Client: The target is a pentapeptide repeat-containing protein from an uncultured Cetobacterium sp., possibly just one domain of it: MYIGIEIFDKEIKKETYIEKNIIQSYFENCKFIEVNFIDCIFEDIIFENSTINLTKFNGCKFDNVKFKNCEIVGVNFSELSKFILDFSLEGTLIKYCTFIKLDLKKLKFIRNIIEETSFEECNMKEIIMENNKFKEVYFKNCDMRKGNFKDCSNLQVNPLNNNLKNAIFSLDSGILILKELGIKIEN

The starting antibody Fv, numbered sequentially along each chain, is: VH: DVQLVESGGGLVQPGGSRKLSCSASGFTFDDYQMHWVRQAPEKGLEWVAYIESFGDFAYYADTVKGRFTISRDDPKNTLFLQMTSLRSEDTAMYYCVRVDPFGSDGDKYFWGQGTTLTVSS VL: DIVMTQATSSVPVTPGESVSISCRSSKSVERPFGESRLYWFLQRPGQSPQLLIYRASNRASGVPDRFSGSGSGTAFTLTISRLEAEDVGVYYCMQAAGVPRTFGAGTKLELK

The predicted pose of the binder on its target:
Amino acid sequence: MYIGIEIFDKEIKKETYIEKNIIQSYFENCKFIEVNFIDCIFEDIIFENSTINLTKFNGCKFDNVKFKNCEIVGVNFSELSKFILDFSLEGTLIKYCTFIKLDLKKLKFIRNIIEETSFEECNMKEIIMENNKFKEVYFKNCDMRKGNFKDCSNLQVNPLNNNLKNAIFSLDSGILILKELGIKIEN
Amino acid sequence: DVQLVESGGGLVQPGGSRKLSCSASGFTFDDYQMHWVRQAPEKGLEWVAYIESFGDFAYYADTVKGRFTISRDDPKNTLFLQMTSLRSEDTAMYYCVRVDPFGSDGDKYFWGQGTTLTVSS
Amino acid sequence: DIVMTQATSSVPVTPGESVSISCRSSKSVERPFGESRLYWFLQRPGQSPQLLIYRASNRASGVPDRFSGSGSGTAFTLTISRLEAEDVGVYYCMQAAGVPRTFGAGTKLELK
Repeated sequence: MYIGIEIFDKEIKKETYIEKNIIQSYFENCKFIEVNFIDCIFEDIIFENSTINLTKFNGCKFDNVKFKNCEIVGVNFSELSKFILDFSLEGTLIKYCTFIKLDLKKLKFIRNIIEETSFEECNMKEIIMENNKFKEVYFKNCDMRKGNFKDCSNLQVNPLNNNLKNAIFSLDSGILILKELGIKIEN
Repeated sequence: DVQLVESGGGLVQPGGSRKLSCSASGFTFDDYQMHWVRQAPEKGLEWVAYIESFGDFAYYADTVKGRFTISRDDPKNTLFLQMTSLRSEDTAMYYCVRVDPFGSDGDKYFWGQGTTLTVSS
Repeated sequence: DIVMTQATSSVPVTPGESVSISCRSSKSVERPFGESRLYWFLQRPGQSPQLLIYRASNRASGVPDRFSGSGSGTAFTLTISRLEAEDVGVYYCMQAAGVPRTFGAGTKLELK
């Protein structure tokens, strides 16, 4: 069990960690490259200014995990445990990532750049996704009811494939949704 | 009883090398962040280095970076400081310090008695 | 590096009085989880340092309640009420908010 770990300015590459409990810990300006976490518990963790690249979290539990000003590339979040999943993304680049069949209800993903990433069959009810910039992001069969998607750019969601009832969008995003229905909008 | 016993000091010539040891007992060594702190004669405290309990990640003061290496042997309950390219300003009492990152029992910082290193020609 | 400044290097004291020692940091020593990473140590003559206060305001085990710490951000104070003769020595503040860890230069309490 590891409590109160503080790691600064380190690169962790091609390591495997099995059944590690990491609690109340802080990682700043770290690089996790091709790391394999198996059945680990992350509880009360902050990753700040860090890179997470091609890293696996098979069976890991996220309990109050925060990513601030990070770069997350090539990560399959679907491998996380579905029973304890509580994390946030703030000011972070998310690229080449996958979210399948996850409960993301009420989570906070704000001020991120999200690219080449898919959300499929996720519970996104009441998710807070304000001020995100999207590029080639794919939503399929997600429940997005009462979600807050204010001030996003390039947010393209097909309303026939996703449940958008009572979700909040800014005007620009609403226009993009109408275009997904095949509507042409002119001044 | 928690004990930290430093050893390996003594007289060394400038440019020389020395390895300090700290033997720990009375607690689960693997759980603790370990530090070296030094104090030059009639001077204040100067942090030297620490090593985490997780992954053996180490950090150094700028004054010793590149010359000193902190390490730990958890099975033997021993902390080390390998020193090279020693200078006269490295002359000090060197303390081994256990740091309790969780702090449930009150002793967040526990200090040994120190070992004296003298770098003199 | 975070610079720790103890503006006063020596304070003559009399048993029974109250005394305060200040410490300032060049940057905030606040870290995640709402804790000031600021520590106070006492080094009595001929002894190893001992921890008095951890995380700005918490007394270490076995430290008398006449010692108290306060402050946040960049400004911190150690207060000793009803000072005893055994309280003489050098008091150091230290930050553990960053790497490297850094100490103040020390404040010596000595009997008048």

Consultant: The structures and binding changes I describe all come from computational prediction, not from observation.

Client: What does the first step, heavy-chain G55R with D100Q, do?

Consultant: It is predicted to strengthen binding, and becomes the incumbent. In CDR-H2, G55 has no steady contact, whereas the long, positive R55 forms a salt bridge with target E15. Position 100 in CDR-H3 makes no lasting contact either way. The bridge is the likely benefit, though the substitutions are not separated.

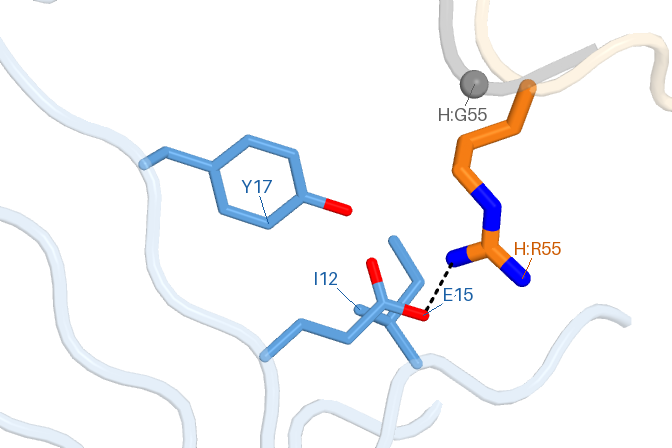
Heavy-chain G55R with target I12, E15 and Y17; close-ups show the old side chain gray, the new one orange and target residues blue. Throughout, dashed lines are the polar contacts of just the one model drawn; the text follows the consensus of the predictions, so the two can differ.

Client: What about heavy-chain F57R with light-chain R37K?

Consultant: That variant is expected to be a much weaker binder, so the incumbent stays. F57 in CDR-H2 lies against target I7, K10 and I12, and R37 in CDR-L1 pairs with target E6. Arginine seems ill suited beside isoleucines and a lysine, but the variant cannot be placed reliably, so its contacts are unknown.

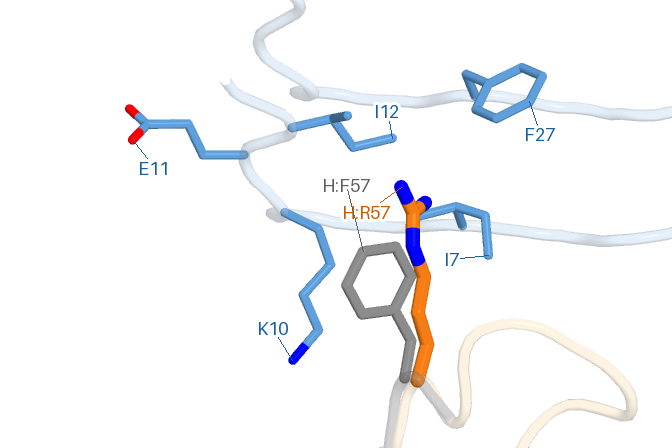
Heavy-chain F57R, laid onto the earlier design's pose, with target I7, K10 and I12.

Client: And heavy-chain F54L with light-chain R31V?

Consultant: They are predicted to weaken binding greatly, and are dropped. F54 in CDR-H2 spans target Y2, I5, I7, I12 and Y17; leucine keeps only Y2 and I5. Valine in CDR-L1 loses R31's salt bridge to target E6 and its contact with Y26, and the pose shifts. Either loss could be responsible.

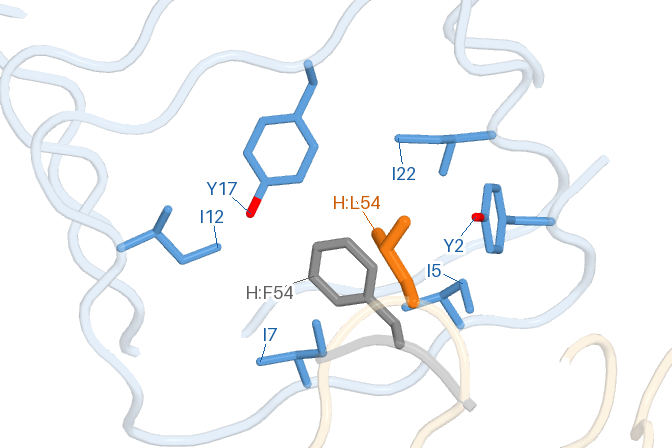
Heavy-chain F54L with target Y2, I5, I7, I12 and Y17.

Client: How do heavy-chain R55S and F57P fare?

Consultant: They are expected to hurt badly, and neither is kept. Serine gives up the bridge to target E15. Proline still meets target I7 and K10 but misses I12, and heavy-chain A58 loses its backbone hydrogen bond to K10. New contacts at target M1 and Y2 apparently cannot compensate.

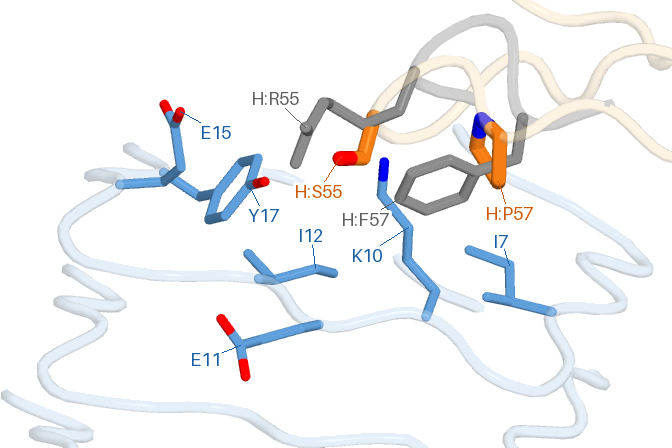
Heavy-chain F57P and R55S with target I7, K10, I12 and E15.

Client: What happens with heavy-chain F102G alone?

Consultant: The design is predicted to bind more tightly, making it the new incumbent. The CDR-H3 phenylalanine rests against target G4 and Q24, which glycine only grazes, while light-chain F33 gains contact with target K66. These contacts do not clearly explain the gain; perhaps the loop settles more easily without the ring.

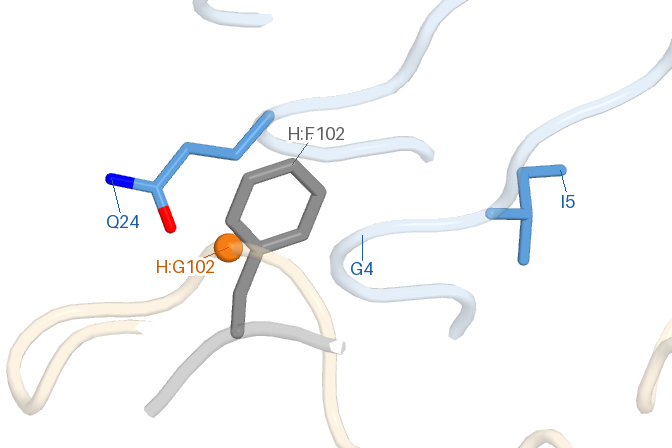
Heavy-chain F102G with target G4, I5 and Q24.

Client: And heavy-chain F54I with A58L?

Consultant: This pair is predicted to bind far more weakly, and is set aside. Of the hydrophobic patch under F54, isoleucine retains only target Y2. L58 makes a backbone hydrogen bond to target K10, which A58 now just brushes, but heavy-chain Q33 loses its bond to target E6. Isoleucine's branching near the backbone may fit poorly, though the leucine could share the blame.

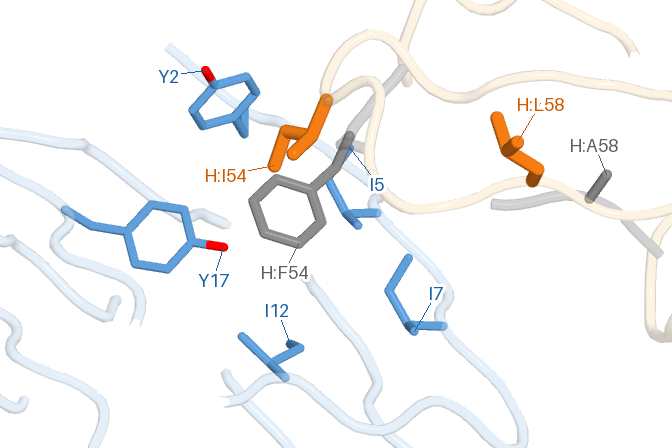
Heavy-chain F54I and A58L with target Y2, I5, I7, I12 and Y17.

Client: What of heavy-chain Q33H with G103T?

Consultant: They are expected to hurt, so the incumbent holds. Q33 in CDR-H1 hydrogen-bonds to target E6, and the G103 backbone in CDR-H3 to target Q24. Their replacements make only glancing contacts, and heavy-chain Y50 loses its bond to the E6 backbone. Together, these lost polar links plausibly explain the decline.

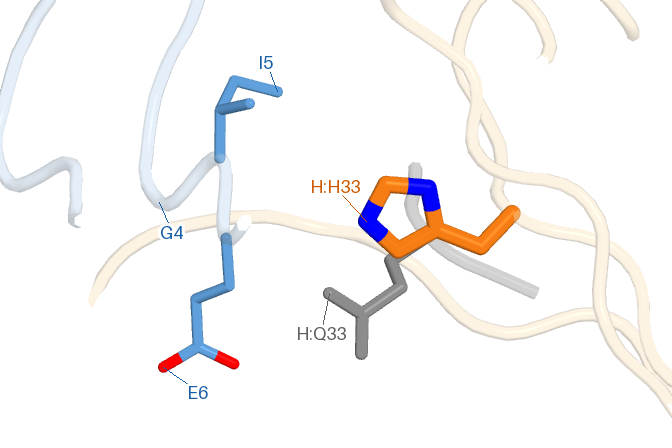
Heavy-chain Q33H with target G4, I5 and E6.

Client: Suppose we combine heavy-chain S104Y and light-chain P32W?

Consultant: The result is expected to be a weaker binder, and is not adopted. Position 104 has no steady contact before or after. P32 in CDR-L1 sits against target I46, E48 and K68, while tryptophan meets Q24, D44, I45 and I46. Neighboring light-chain R31 trades its bridge with target E6 for one with E28, suggesting that the bulky ring repositions the loop.

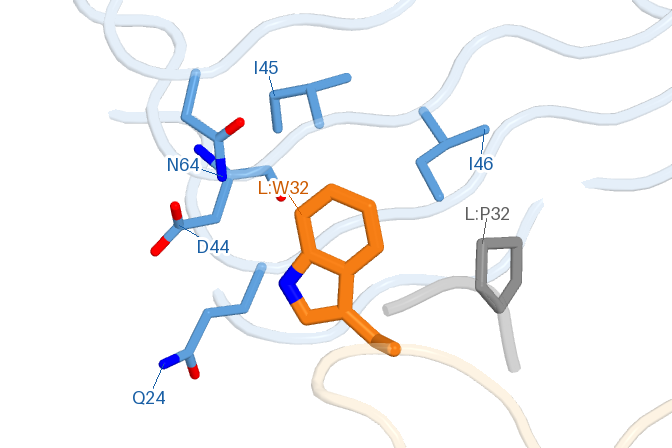
Light-chain P32W, with the old binder laid onto the new pose, beside target Q24, D44, I45 and I46.

Client: And heavy-chain Q33H with light-chain R31Y?

Consultant: These are predicted to weaken binding sharply, and are discarded. Both original residues engage target E6, and tyrosine cannot supply arginine's charge. That explanation is tentative, because no trustworthy pose emerges.

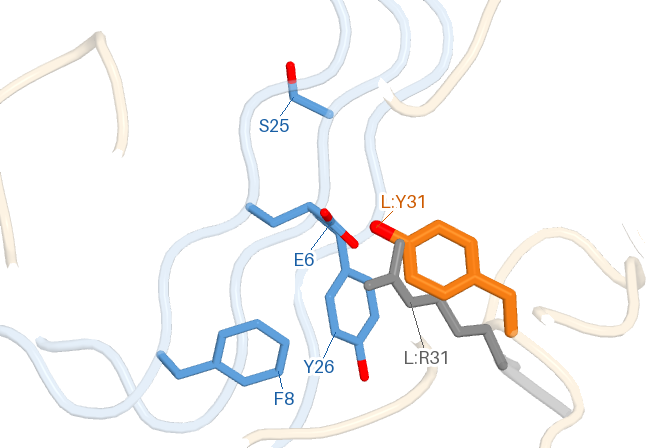
Light-chain R31Y, laid onto the earlier design's pose, with target E6, F8 and Y26.

Client: What do light-chain R31Q and R101E do?

Consultant: The variant is predicted to bind much more weakly, leaving the incumbent in place. R31 and the CDR-L3 residue R101 each bridge to target E6. Glutamine merely skims target Y26, and glutamate makes no stable contact. Removing positive charge and adding negative charge near E6 is probably costly.

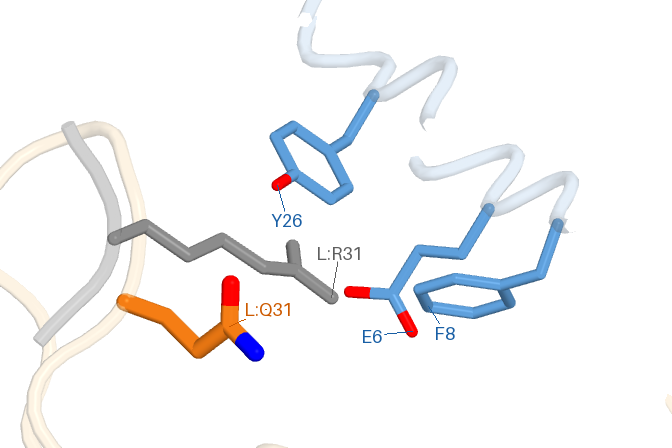
Light-chain R31Q with target E6, F8 and Y26.

Client: How about heavy-chain Y50R with light-chain R31L?

Consultant: They are expected to hurt severely, and are not carried forward. Arginine at position 50 in CDR-H2 preserves tyrosine's hydrogen bond to the target E6 backbone, but L31 loses both E6 and Y26. That points toward the light-chain substitution, without clearing Y50R.

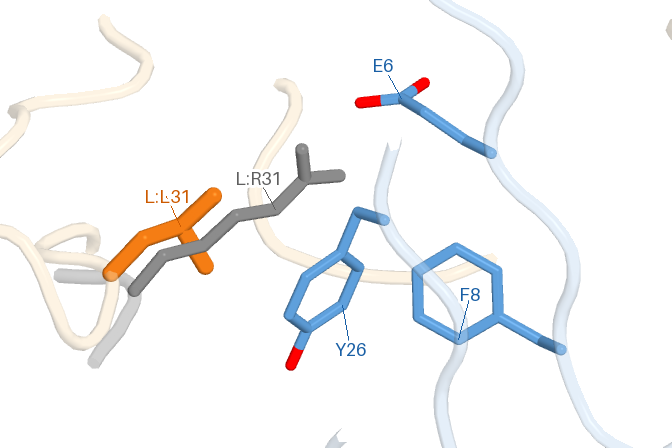
Light-chain R31L with target E6, F8 and Y26.

Client: What follows from heavy-chain F54L with P101L?

Consultant: This design is predicted to bind more tightly, and takes over as incumbent. L54 again keeps only target Y2 and I5, while heavy-chain R55 gains a hydrogen bond to target Y17. In CDR-H3, L101 retains proline's contact with target E6 and adds a backbone-to-backbone hydrogen bond with G4, plausibly because leucine has the amide hydrogen that proline lacks. Neither substitution is isolated, but F54L appears tolerable here, which casts suspicion on light-chain R31V in the third step.

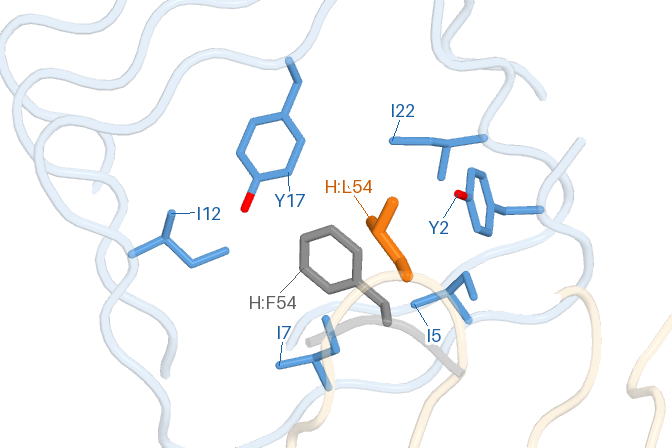
Heavy-chain F54L with target Y2, I5, I7, I12 and Y17.

Client: And heavy-chain Y50A with light-chain F33I?

Consultant: A much weaker binder is expected, so both are dropped. Isoleucine in CDR-L1 keeps phenylalanine's contacts with target I46 and K66. Alanine, however, cannot make Y50's bond to the target E6 backbone, and the bonds to target G4 and Y17 also disappear. Y50A looks the likelier cause.

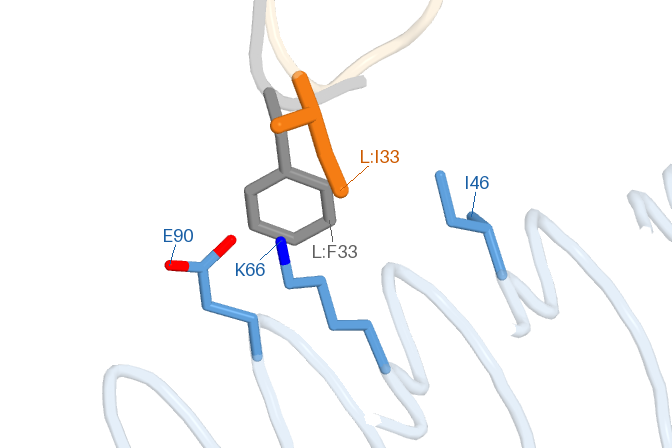
Light-chain F33I with target I46, K66 and E90.

Client: What about heavy-chain D31E with light-chain A96G?

Consultant: Predicted binding is about the same, and the incumbent remains. The longer glutamate in CDR-H1 hydrogen-bonds to the backbone of target M1, which aspartate hardly reaches. Position 96 in CDR-L3 only grazes target E6 either way. Heavy-chain L101 loses its bond to target G4, perhaps canceling any gain.

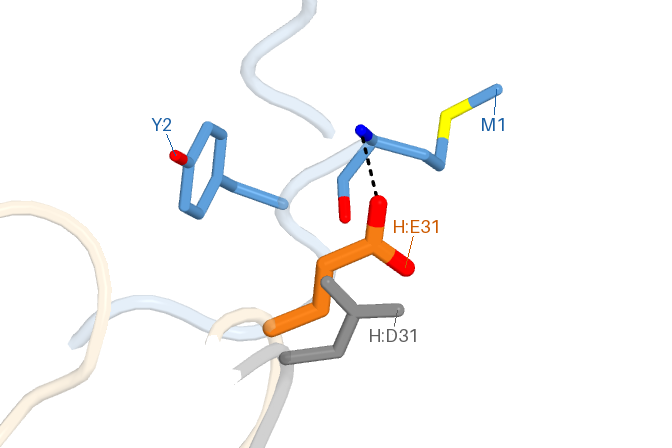
Heavy-chain D31E with target M1 and Y2.

Client: And heavy-chain K108T with light-chain E35D?

Consultant: They are expected to make little difference, and are not retained. Neither position, in CDR-H3 and CDR-L1 respectively, holds a steady target contact before or after. Heavy-chain Q100 picks up target I3, with no apparent benefit.

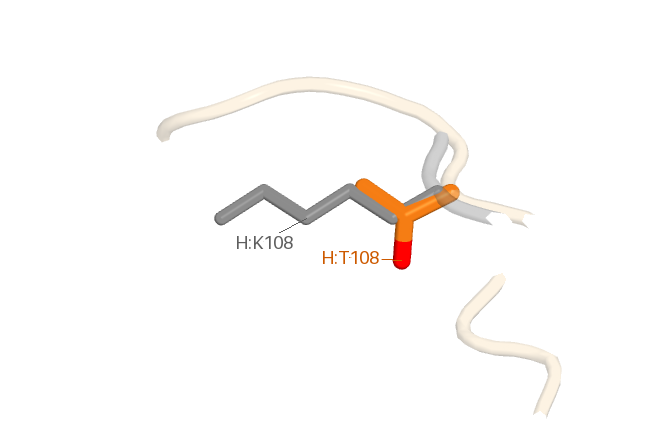
Heavy-chain K108T, with no target residue close enough to be drawn.

Client: How do heavy-chain Y50L and light-chain R31E fare?

Consultant: They are predicted to weaken binding greatly, and the incumbent stands. Leucine loses Y50's bond to the target E6 backbone. Glutamate loses R31's contacts with target E6 and Y26, and would be expected to repel E6. The pose shifts, and light-chain P32 leaves target E48 and K68.

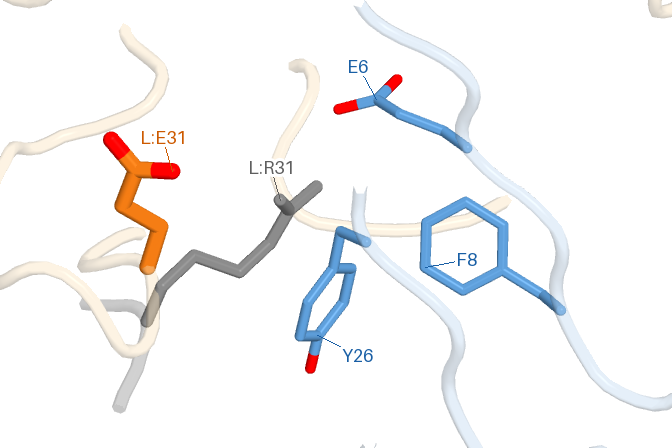
Light-chain R31E with target E6, F8 and Y26.

Client: Which design is best overall?

Consultant: The one from the twelfth step, carrying heavy-chain F54L, G55R, D100Q, P101L and F102G. It is predicted to bind far more tightly than the start, with a confidently modeled interface.

Its sequence is: VH: DVQLVESGGGLVQPGGSRKLSCSASGFTFDDYQMHWVRQAPEKGLEWVAYIESLRDFAYYADTVKGRFTISRDDPKNTLFLQMTSLRSEDTAMYYCVRVQLGGSDGDKYFWGQGTTLTVSS VL: DIVMTQATSSVPVTPGESVSISCRSSKSVERPFGESRLYWFLQRPGQSPQLLIYRASNRASGVPDRFSGSGSGTAFTLTISRLEAEDVGVYYCMQAAGVPRTFGAGTKLELK

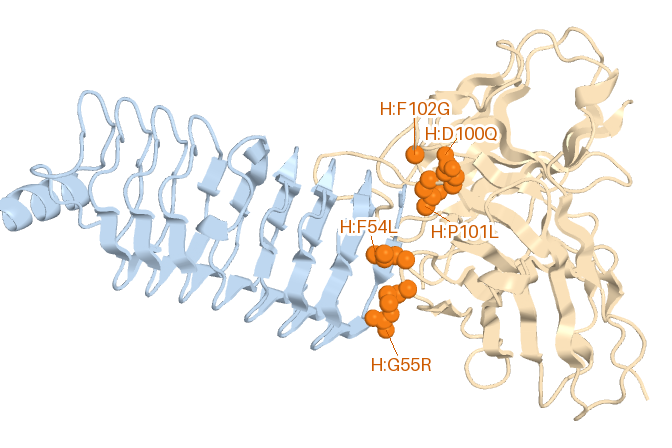
The whole final complex, with the target pale blue, the binder pale orange and side chains that differ from the start as orange spheres.

Client: So what does this target want from a binder?

Consultant: The predictions favor positive charge around target E6, supplied by light-chain R31, R37 and R101, plus hydrogen bonds to its backbone from heavy-chain Y50 and E52. Every variant replacing one of those arginines or Y50 is predicted to bind far more weakly, although each carries another substitution too.

They also favor hydrophobic cover: heavy-chain L54 on target Y2 and I5, aromatic heavy-chain F57 and Y59 along target I7, F8 and K10, and light-chain P32 and F33 around target I46. Heavy-chain R55 provides a long, positive partner for target E15. In CDR-H3, the preference is for leucine at 101, its backbone bonded to target G4, followed by glycines at 102 and 103.

The changes to avoid are neutral or acidic replacements for the arginines around target E6 and, more tentatively, aliphatic residues at heavy-chain 50, isoleucine at 54, arginine or proline at 57, and tryptophan at light-chain 32.